The target is a polymerase beta nucleotidyltransferase domain-containing protein from the Parcubacteria group: MEKKTKELTEKIIKEYSPEKIILFGSYAWGKPHKWSDIDLFIIKRSKKRRIERERDLRMKLFPAGVPLDILIYTPQEVKKRLDMEDFFINDIITKGKILYGK

The starting binder is an antibody Fv, made of heavy-chain and light-chain variable domains: VH: EVQLVQSGAEVKKPGSSVKVSCKASGYTFTDNAMHWVRQAPGQGLEWIGEIDPEFDVKKYNQKFKDRATLTVDKSTSTAYMELSSLRSEDTAVYYCARGKYVVMQQFLDVWGQGTLVTVSS VL: DIQMTQSPSSVSASVGDRVTITCKASQSILDWLAWYQQKPGKSPKLLIYKTDTLQSGVPSRFSDSGSGTDFTLTISSLQPEDFATYFCQQSDSLPWTFGGGTKVEIK

This is the structural model for those sequences.
């Protein structure tokens, strides 16, 4: 799983040029099972809507070869969610495993 | 050229506090976490903590959590480490260092020159 | 805390010698290890990290190997500027921890 995560991270960096990639969910702070998704939180400066960003990246990564969940937020969206005390985003930012930072 | 320039040496009495500054230049300050590491005379390196200046997220070595405070001033690209309730064993050189990620790893790619803090009566 | 045990604590060597420094972690740190060089009176300098990537400006005579708990730093042909103290550092788990250092001295 670590090898697949590394390969996927390298591909995202090359194809998408994000500011930061954070691993969250069961592989970061839980007990993953054989069929658990790899959960990636990506910070990327963009003017596109969030669903468009996620769709664009999924197309570039197809086929991923692993169960994969991707969330892509802009820095401004992350700041907004932290200011609103969004527990999900706060957990990702504070407890997630940073795989890449610019 | 990326540089981290720290404040000058300090002499402190036991029980007091020290605040060391680290001014960053040559890169976008909010792109990287800033780490603090100390080195007692003739000894190895000890990690104090890190701060993400973009989101103000702080992580501390539990040994220091009750006495260390990491802050940033984004407007001056300056990080600060404050250590309170100083003891003689806190005598050390204190370094700031820039954290940089390369796939699956974070490492300290640029270090400040160090700030000697001497705690003596 | 993950204890990083470095050996030897010092080594005396001549220019041209091959020097090997080991670092053992008290539990698996996967590949999450870096090596630093520190000369007297100076701050540490990043040398190499586990992706087999040398930091910019670091000579190719420096290399590392290992995974899990056992790691080595190798200087293939020691040069006069390599006499320094070397530290390993793990970033797998908080707190980050360093090895005790290996002083490489001129024989």
């Amino acid at each position: 799983m670590e090898k697949k995560t590394k390969e996927l991270t390298e591909k995202i960096i090359k194809e998408y040029s994000p500011e930061k990639i954070i691993l969250f969910g069961s592989y970061a702070w839980g007990k993953p099972h054989k069929w658990s998704d790899i959960d990636l939180f990506i910070i990327k400066r963009s003017k596109k809507r969030r669903i468009e960003r996620e769709r664009d990246l999924r197309m570039k990564l197809f086929p991923a070869g692993v169960p994969l969940d991707i969330l892509i937020y802009t820095p401004q969206e992350v700041k907004k969610r932290l200011d609103m005390e969004d527990f999900f985003i706060n957990d990702i930012i504070t407890k997630g495993k940073i795989l890449y930072g610019k | 050229e990326v540089q981290l320039v720290q404040s000058g040496a300090e002499v402190k009495k036991p029980g007091s506090s020290v605040k060391v500054s680290c001014k960053a230049s040559g890169y976008t300050f909010t792109d990287n976490a800033m780490h603090w590491v100390r080195q007692a005379p003739g000894q190895g390196l000890e990690w104090i903590g890190e701060i993400d200046p973009e989101f103000d997220v702080k992580k501390y070595n539990q040994k220091f959590k009750d006495r260390a405070t990491l802050t940033v001033d984004k407007s001056t690209s300056t990080a600060y480490m404050e250590l309170s309730s100083l003891r003689s064993e806190d005598t050390a050189v204190y370094y700031c260092a820039r954290g940089k990620y390369v796939v699956m790893q974070q490492f300290l790619d640029v270090w400040g020159q160090g700030t000697l803090v001497t705690v003596s009566s | 805390d993950i204890q990083m045990t470095q050996s030897p604590s010092s080594v005396s060597a001549s220019v041209g010698d091959r020097v090997t420094i080991t670092c053992k972690a008290s539990q698996s740190i996967l590949d999450w290890l870096a090596w630093y060089q520190q000369k007297p009176g100076k701050s540490p300098k990043l040398l190499i990290y586990k992706t087999d990537t040398l930091q910019s400006g670091v000579p190719s005579r420096f290399s590392d190997s290992g995974s899990g708990t056992d790691f080595t730093l190798t200087i293939s042909s020691l040069q006069p500027e390599d006499f320094a103290t070397y530290f390993c550092q793990q970033s797998d788990s908080l707190p980050w921890t360093f090895g005790g250092g290996t002083k490489v001295e001129i024989k």

The site combines helical target residues, including E2, K6, V78, L82 and I93, with strand residues K20, I43 and K97 to Y100, and the loop that follows at G101. Numbering runs sequentially along each chain and follows no antibody scheme. All structures and changes in binding described here come from prediction, and none has been measured.

In the starting model, heavy-chain F55, V57 and K59 of CDR-H2 rest against the target, and heavy-chain D52 forms a salt bridge with target K20. CDR-H3 reaches both the target's N-terminal helix and the strand around its L99. Light-chain L30 meets target E2, while light-chain W32 and D92 meet target K97. Each variant is built on the current lead, initially this starting design, and compared with it.

Heavy-chain F55→G scores below the starting design. The phenylalanine ring lies against target I43, V78, K79 and L82, a largely hydrophobic patch. Glycine has no side chain to cover that surface and makes the loop more flexible. The variant cannot be placed reliably on the target, so lost packing is an inference from the original contacts.

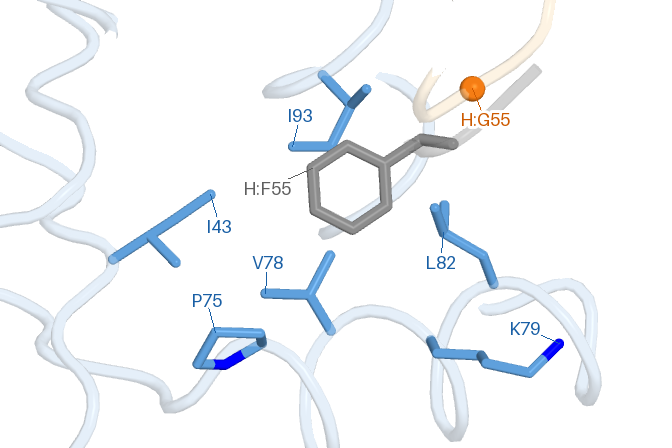
Heavy-chain F55→G with target I43, V78, K79 and L82; close-ups show the old side chain in gray, the new one in orange and target residues in blue. Each close-up shows one of several predicted models, with close polar atoms joined by dashes; the description keeps to bonds found in a majority of the models.

Two positions along, heavy-chain V57→P is predicted to destabilize the complex. Valine makes a nonpolar contact with target I93. Proline is also nonpolar, but it restricts the backbone and removes an amide hydrogen, which may distort CDR-H2. There is no dependable model of the bound variant to confirm this, and valine stays.

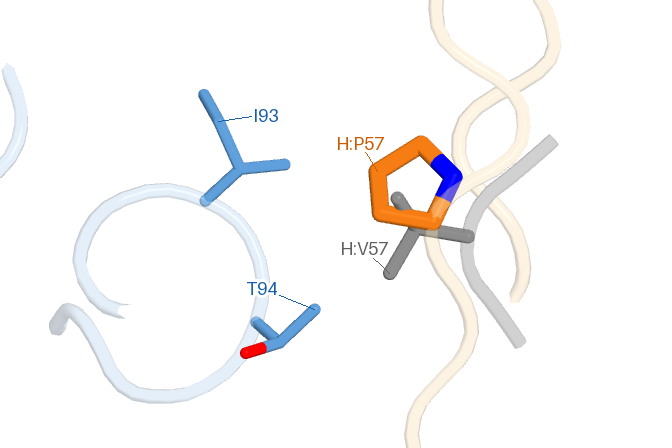
Heavy-chain V57→P beside target I93 and T94.

In CDR-H3, heavy-chain Y101→N comes out ahead in the prediction. Tyrosine lies against target I98, Y100 and G101. Asparagine gives up the contact with target Y100, reaches K102, and hydrogen-bonds to the backbone of G101 and K102. A short amide seems to suit this stretch of backbone better than a large ring does.

Elsewhere, light-chain D92 gains a backbone hydrogen bond with target K97, and light-chain K50 comes near the similarly charged target K6. This variant becomes the current lead.

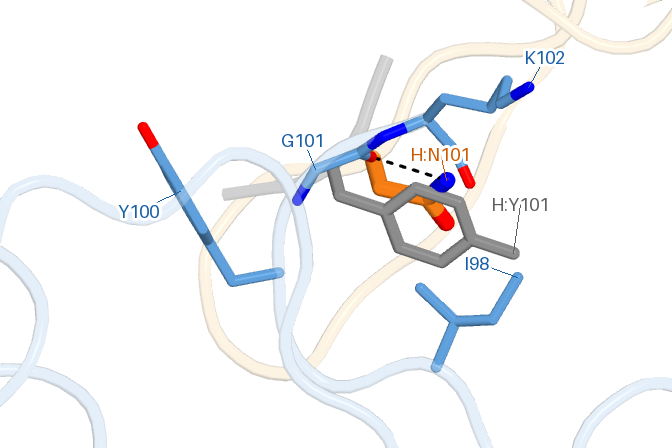
Heavy-chain Y101→N among target I98, Y100, G101 and K102.

With heavy-chain N101→H, the modelled interaction gets weaker. Histidine touches target I98, Y100 and G101, as tyrosine does, and the hydrogen bonds to the target backbone disappear. Its ring can form such bonds but probably lacks the geometry for them here. An added contact between heavy-chain V103 and target K6 does not make up the difference, so asparagine is kept.

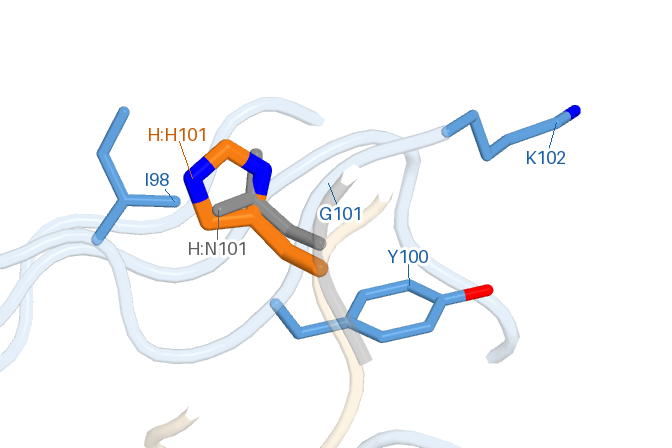
Heavy-chain N101→H with target I98, Y100, G101 and K102.

Light-chain L30→K scores about level with the current lead. Both side chains rest against target E2, and lysine forms no salt bridge despite its opposite charge. Meanwhile heavy-chain N101 loses its hydrogen bond to target G101, and target K97 loses its packing with light-chain W32 and its salt bridge with light-chain D92. The contacts do not explain why these losses cost so little. The replacement is not carried forward.

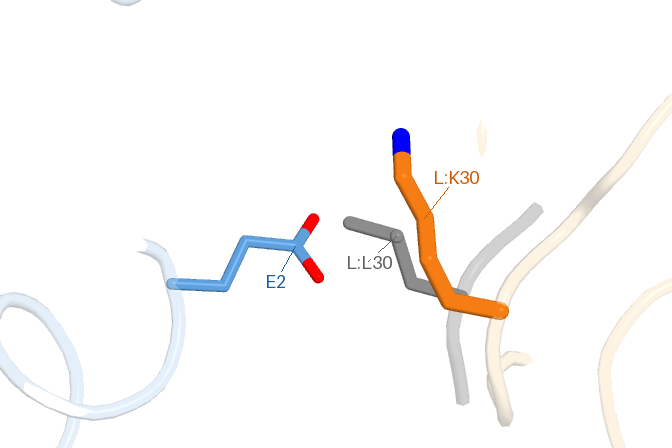
Light-chain L30→K next to target E2.

Heavy-chain N101→L is computed to be strongly unfavorable. Leucine is close to asparagine in size, but its side chain cannot hydrogen-bond to the backbone of target G101 and K102. No trustworthy bound structure emerges. Taken with tyrosine and histidine, the result suggests that this position needs compactness and polarity together.

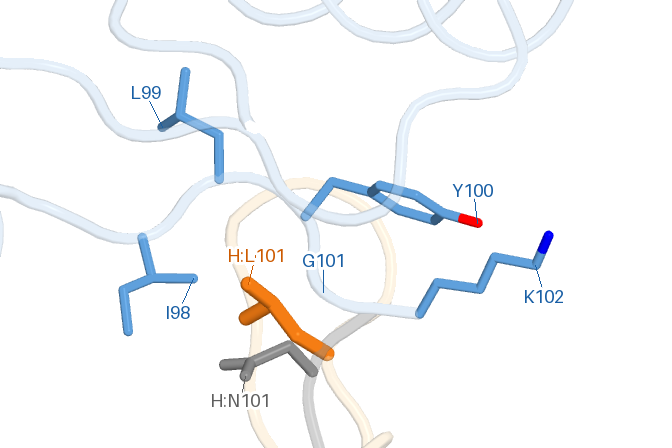
Heavy-chain N101→L along target residues I98 to K102.

Light-chain D92→E leaves predicted binding essentially unchanged. Aspartate has both a salt bridge and a backbone hydrogen bond with target K97, and the longer glutamate keeps only the salt bridge. The flexible lysine can presumably accommodate either acid. The current lead retains aspartate.

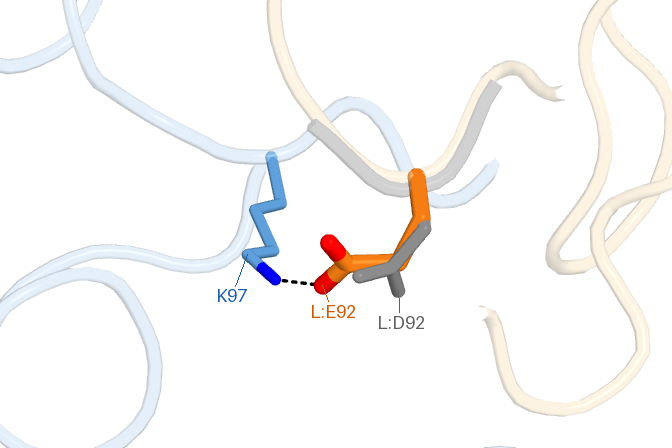
Light-chain D92→E with target K97.

Heavy-chain M104→L falls far behind in the prediction. Methionine fits against target T5, K6 and L99, while its backbone hydrogen-bonds to that of L99. Although the replacement looks conservative, leucine is shorter and branched, and may not fit where a slender, flexible chain does. The variant's position on the target is too uncertain to check this.

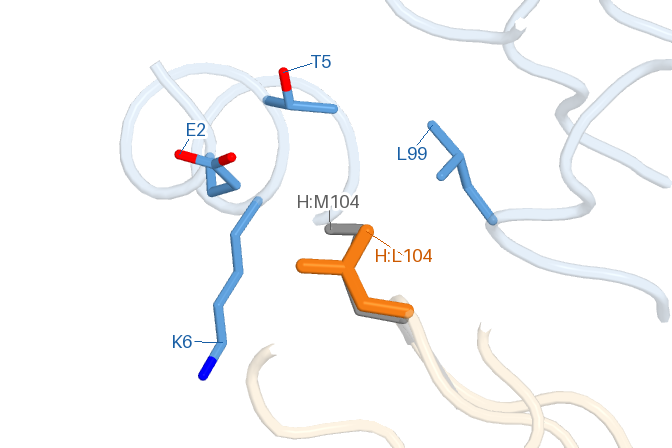
Heavy-chain M104→L among target E2, T5, K6 and L99.

In CDR-L2, light-chain K50→W scores far below the current lead. The lysine sits near target K6, so removing its charge might be expected to relieve repulsion. Tryptophan also adds considerable bulk, however, and may crowd the interface. With no reliable model of this complex the cause stays open, and lysine remains.

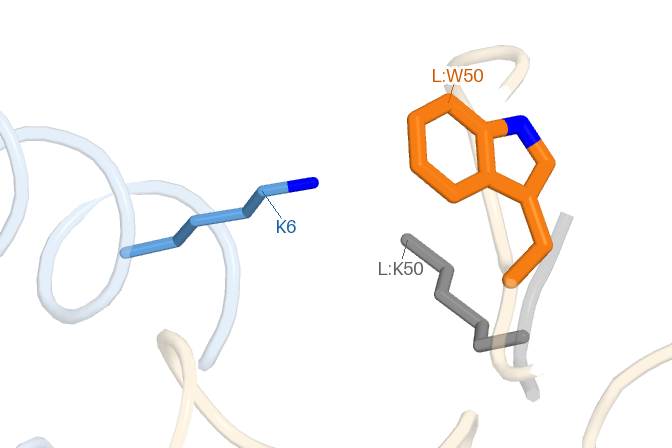
Light-chain K50→W near target K6.

Light-chain L30→H is predicted to stabilize the complex. Histidine lies against target E2, as leucine does, and the close approach of light-chain K50 to target K6 is gone. A polar ring may be a better neighbor for glutamate, and reduced repulsion could also contribute. Since lysine at position 30 brings no gain, positive charge alone is an unlikely explanation. The current lead now carries light-chain H30 along with heavy-chain N101.

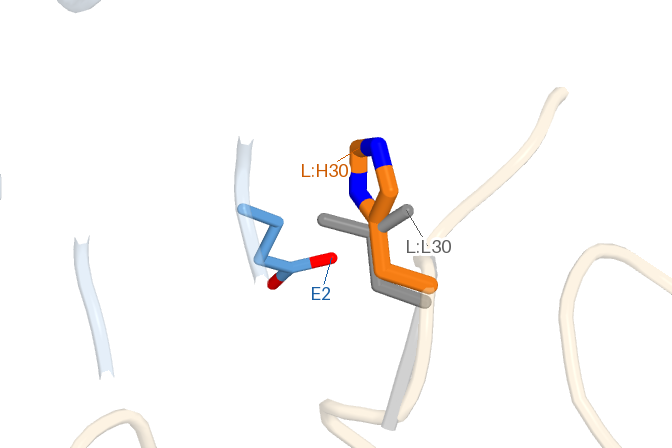
Light-chain L30→H beside target E2.

The modelled interaction weakens with heavy-chain M104→I. In the current lead, methionine touches target E2, T5, K6 and L99. Isoleucine keeps K6, L99 and the backbone hydrogen bond but misses E2 and T5, consistent with its shorter reach. Heavy-chain V103 gains contact with target K6, but light-chain W32 loses a hydrogen bond to target E2 and light-chain D92 loses its salt bridge to target K97. Methionine stays.

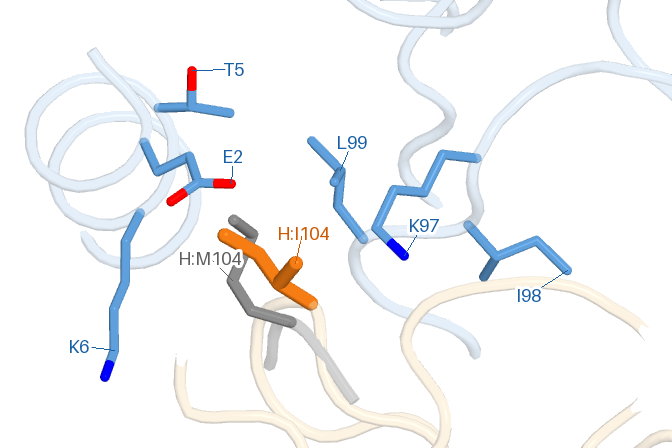
Heavy-chain M104→I with target E2, T5, K6 and K97 to L99.

Heavy-chain F55→V is predicted to destabilize the complex severely. Phenylalanine here spans target I43, P75, V78, K79 and L82, whereas valine reaches only P75 and V78. Heavy-chain D31 and E54 form new salt bridges with target R45, and E54 settles against target P75, without offsetting the loss. As with glycine, the likely problem is too little side chain for a broad hydrophobic patch.

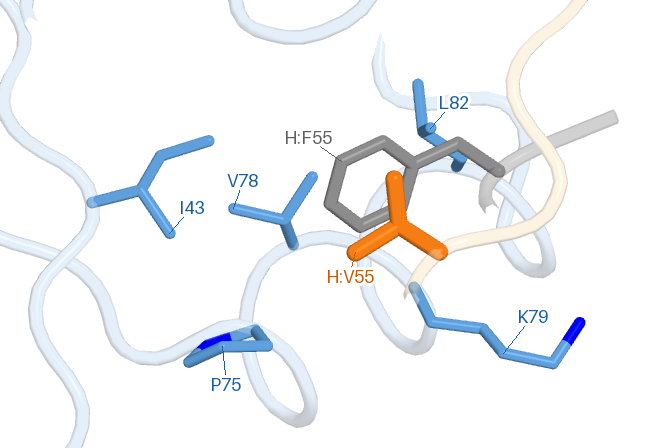
Heavy-chain F55→V among target I43, P75, V78, K79 and L82.

Heavy-chain M104→N comes out behind in the prediction. The backbone hydrogen bond to target L99 survives, but asparagine packs against target K6 alone. Light-chain W32 picks up a contact with target L99, apparently too little to compensate. A short polar group seems a poor substitute for a long nonpolar chain that links the target's helix and strand.

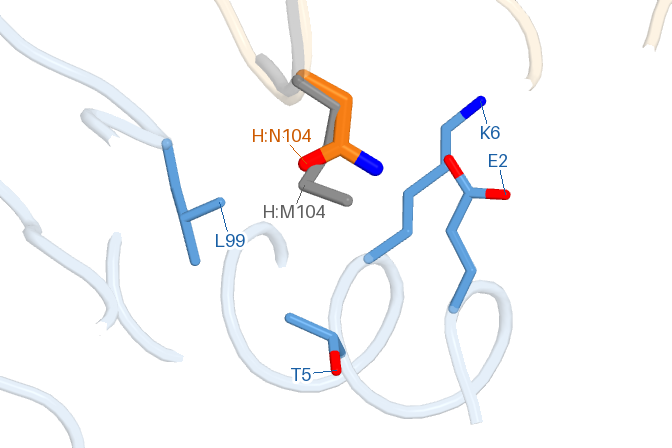
Heavy-chain M104→N with target E2, T5, K6 and L99.

With heavy-chain E54→R, the modelled interaction gets much weaker. The glutamate only grazes target R45, P75 and K79, but that neighborhood is positively charged, and electrostatic effects extend beyond direct contact. Arginine plausibly turns attraction into repulsion, although the prediction settles on no clear bound arrangement. Glutamate is retained.

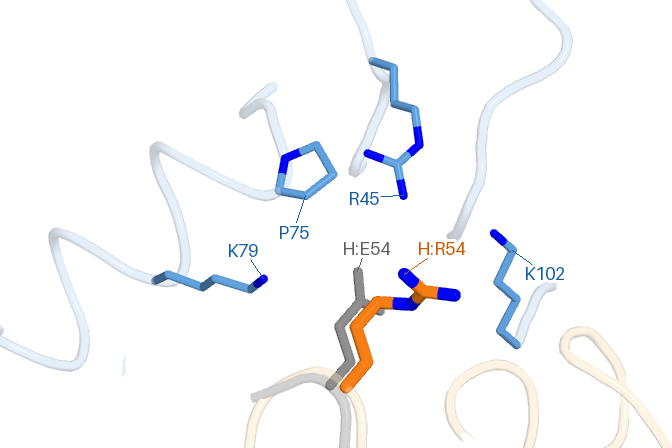
Heavy-chain E54→R, laid onto the earlier design's pose, with target R45, P75, K79 and K102.

Light-chain H30→D is computed to be highly unfavorable. Histidine rests against target E2, so aspartate would bring a negative charge toward another, with light-chain D31 adjacent as well. Repulsion would explain why leucine, lysine and histidine all fare better here. It remains an inference, because the variant's placement is uncertain.

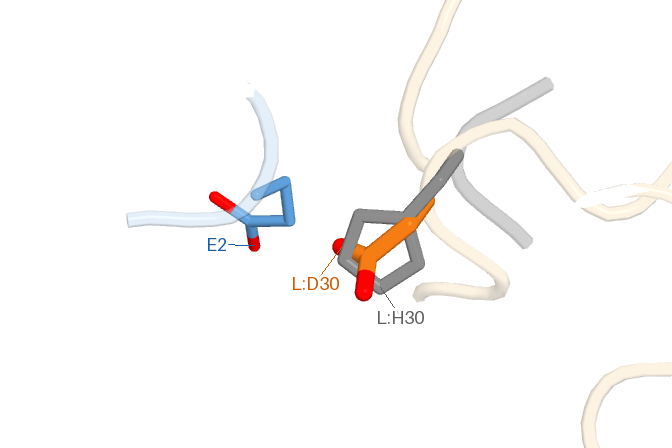
Light-chain H30→D with target E2.

Heavy-chain V102→E scores above the current lead and is carried forward. Valine and glutamate alike make only glancing contact with target L99 and Y100, so direct contacts do not explain the gain. Nearby, heavy-chain N101 adds a backbone-to-backbone hydrogen bond with target G101, and light-chain S91 gains a backbone hydrogen bond with target K97. The replacement may act indirectly, by changing how the loops sit against this strand.

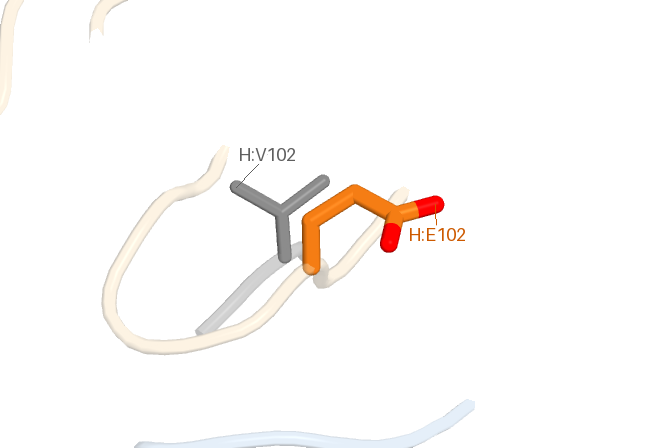
Heavy-chain V102→E, with no target residue close enough to be drawn.

The best design of the series combines heavy-chain Y101→N and V102→E with light-chain L30→H: VH: EVQLVQSGAEVKKPGSSVKVSCKASGYTFTDNAMHWVRQAPGQGLEWIGEIDPEFDVKKYNQKFKDRATLTVDKSTSTAYMELSSLRSEDTAVYYCARGKNEVMQQFLDVWGQGTLVTVSS VL: DIQMTQSPSSVSASVGDRVTITCKASQSIHDWLAWYQQKPGKSPKLLIYKTDTLQSGVPSRFSDSGSGTDFTLTISSLQPEDFATYFCQQSDSLPWTFGGGTKVEIK

It scores far above the starting design, and its interface is predicted with moderate confidence. In this model, light-chain H30 and W32 both hydrogen-bond to target E2. Heavy-chain D31 forms a salt bridge with target K102, and light-chain D52 forms one with target K6, though it also lies near the similarly charged target E10.

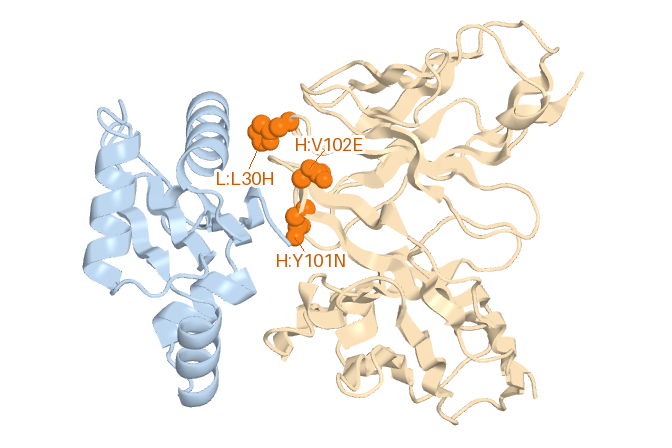
The whole final complex, with the target in pale blue, the binder in pale orange and the side chains that differ from the start as orange spheres.

Against this target, the predictions favor a large aromatic side chain at heavy-chain 55, covering the patch around target I43, V78 and L82, supported by heavy-chain V57 on target I93. At heavy-chain 104 they favor long, unbranched methionine, which spans from the target's N-terminal helix to its L99. The preferred polar residues are asparagine at heavy-chain 101, for the backbone of target G101 and K102, and histidine at light-chain 30, for target E2. Glutamate is favored over valine at heavy-chain 102 for less clear reasons, and either acid serves at light-chain 92.

The predictions disfavor shrinking heavy-chain F55, shortening or branching heavy-chain M104, and putting a ring or leucine at heavy-chain 101. They also count against proline at heavy-chain 57 and tryptophan at light-chain 50. Charges that match the nearby target surface, positive at heavy-chain 54 or negative at light-chain 30, are predicted to be very costly, even where the original residue makes little direct contact.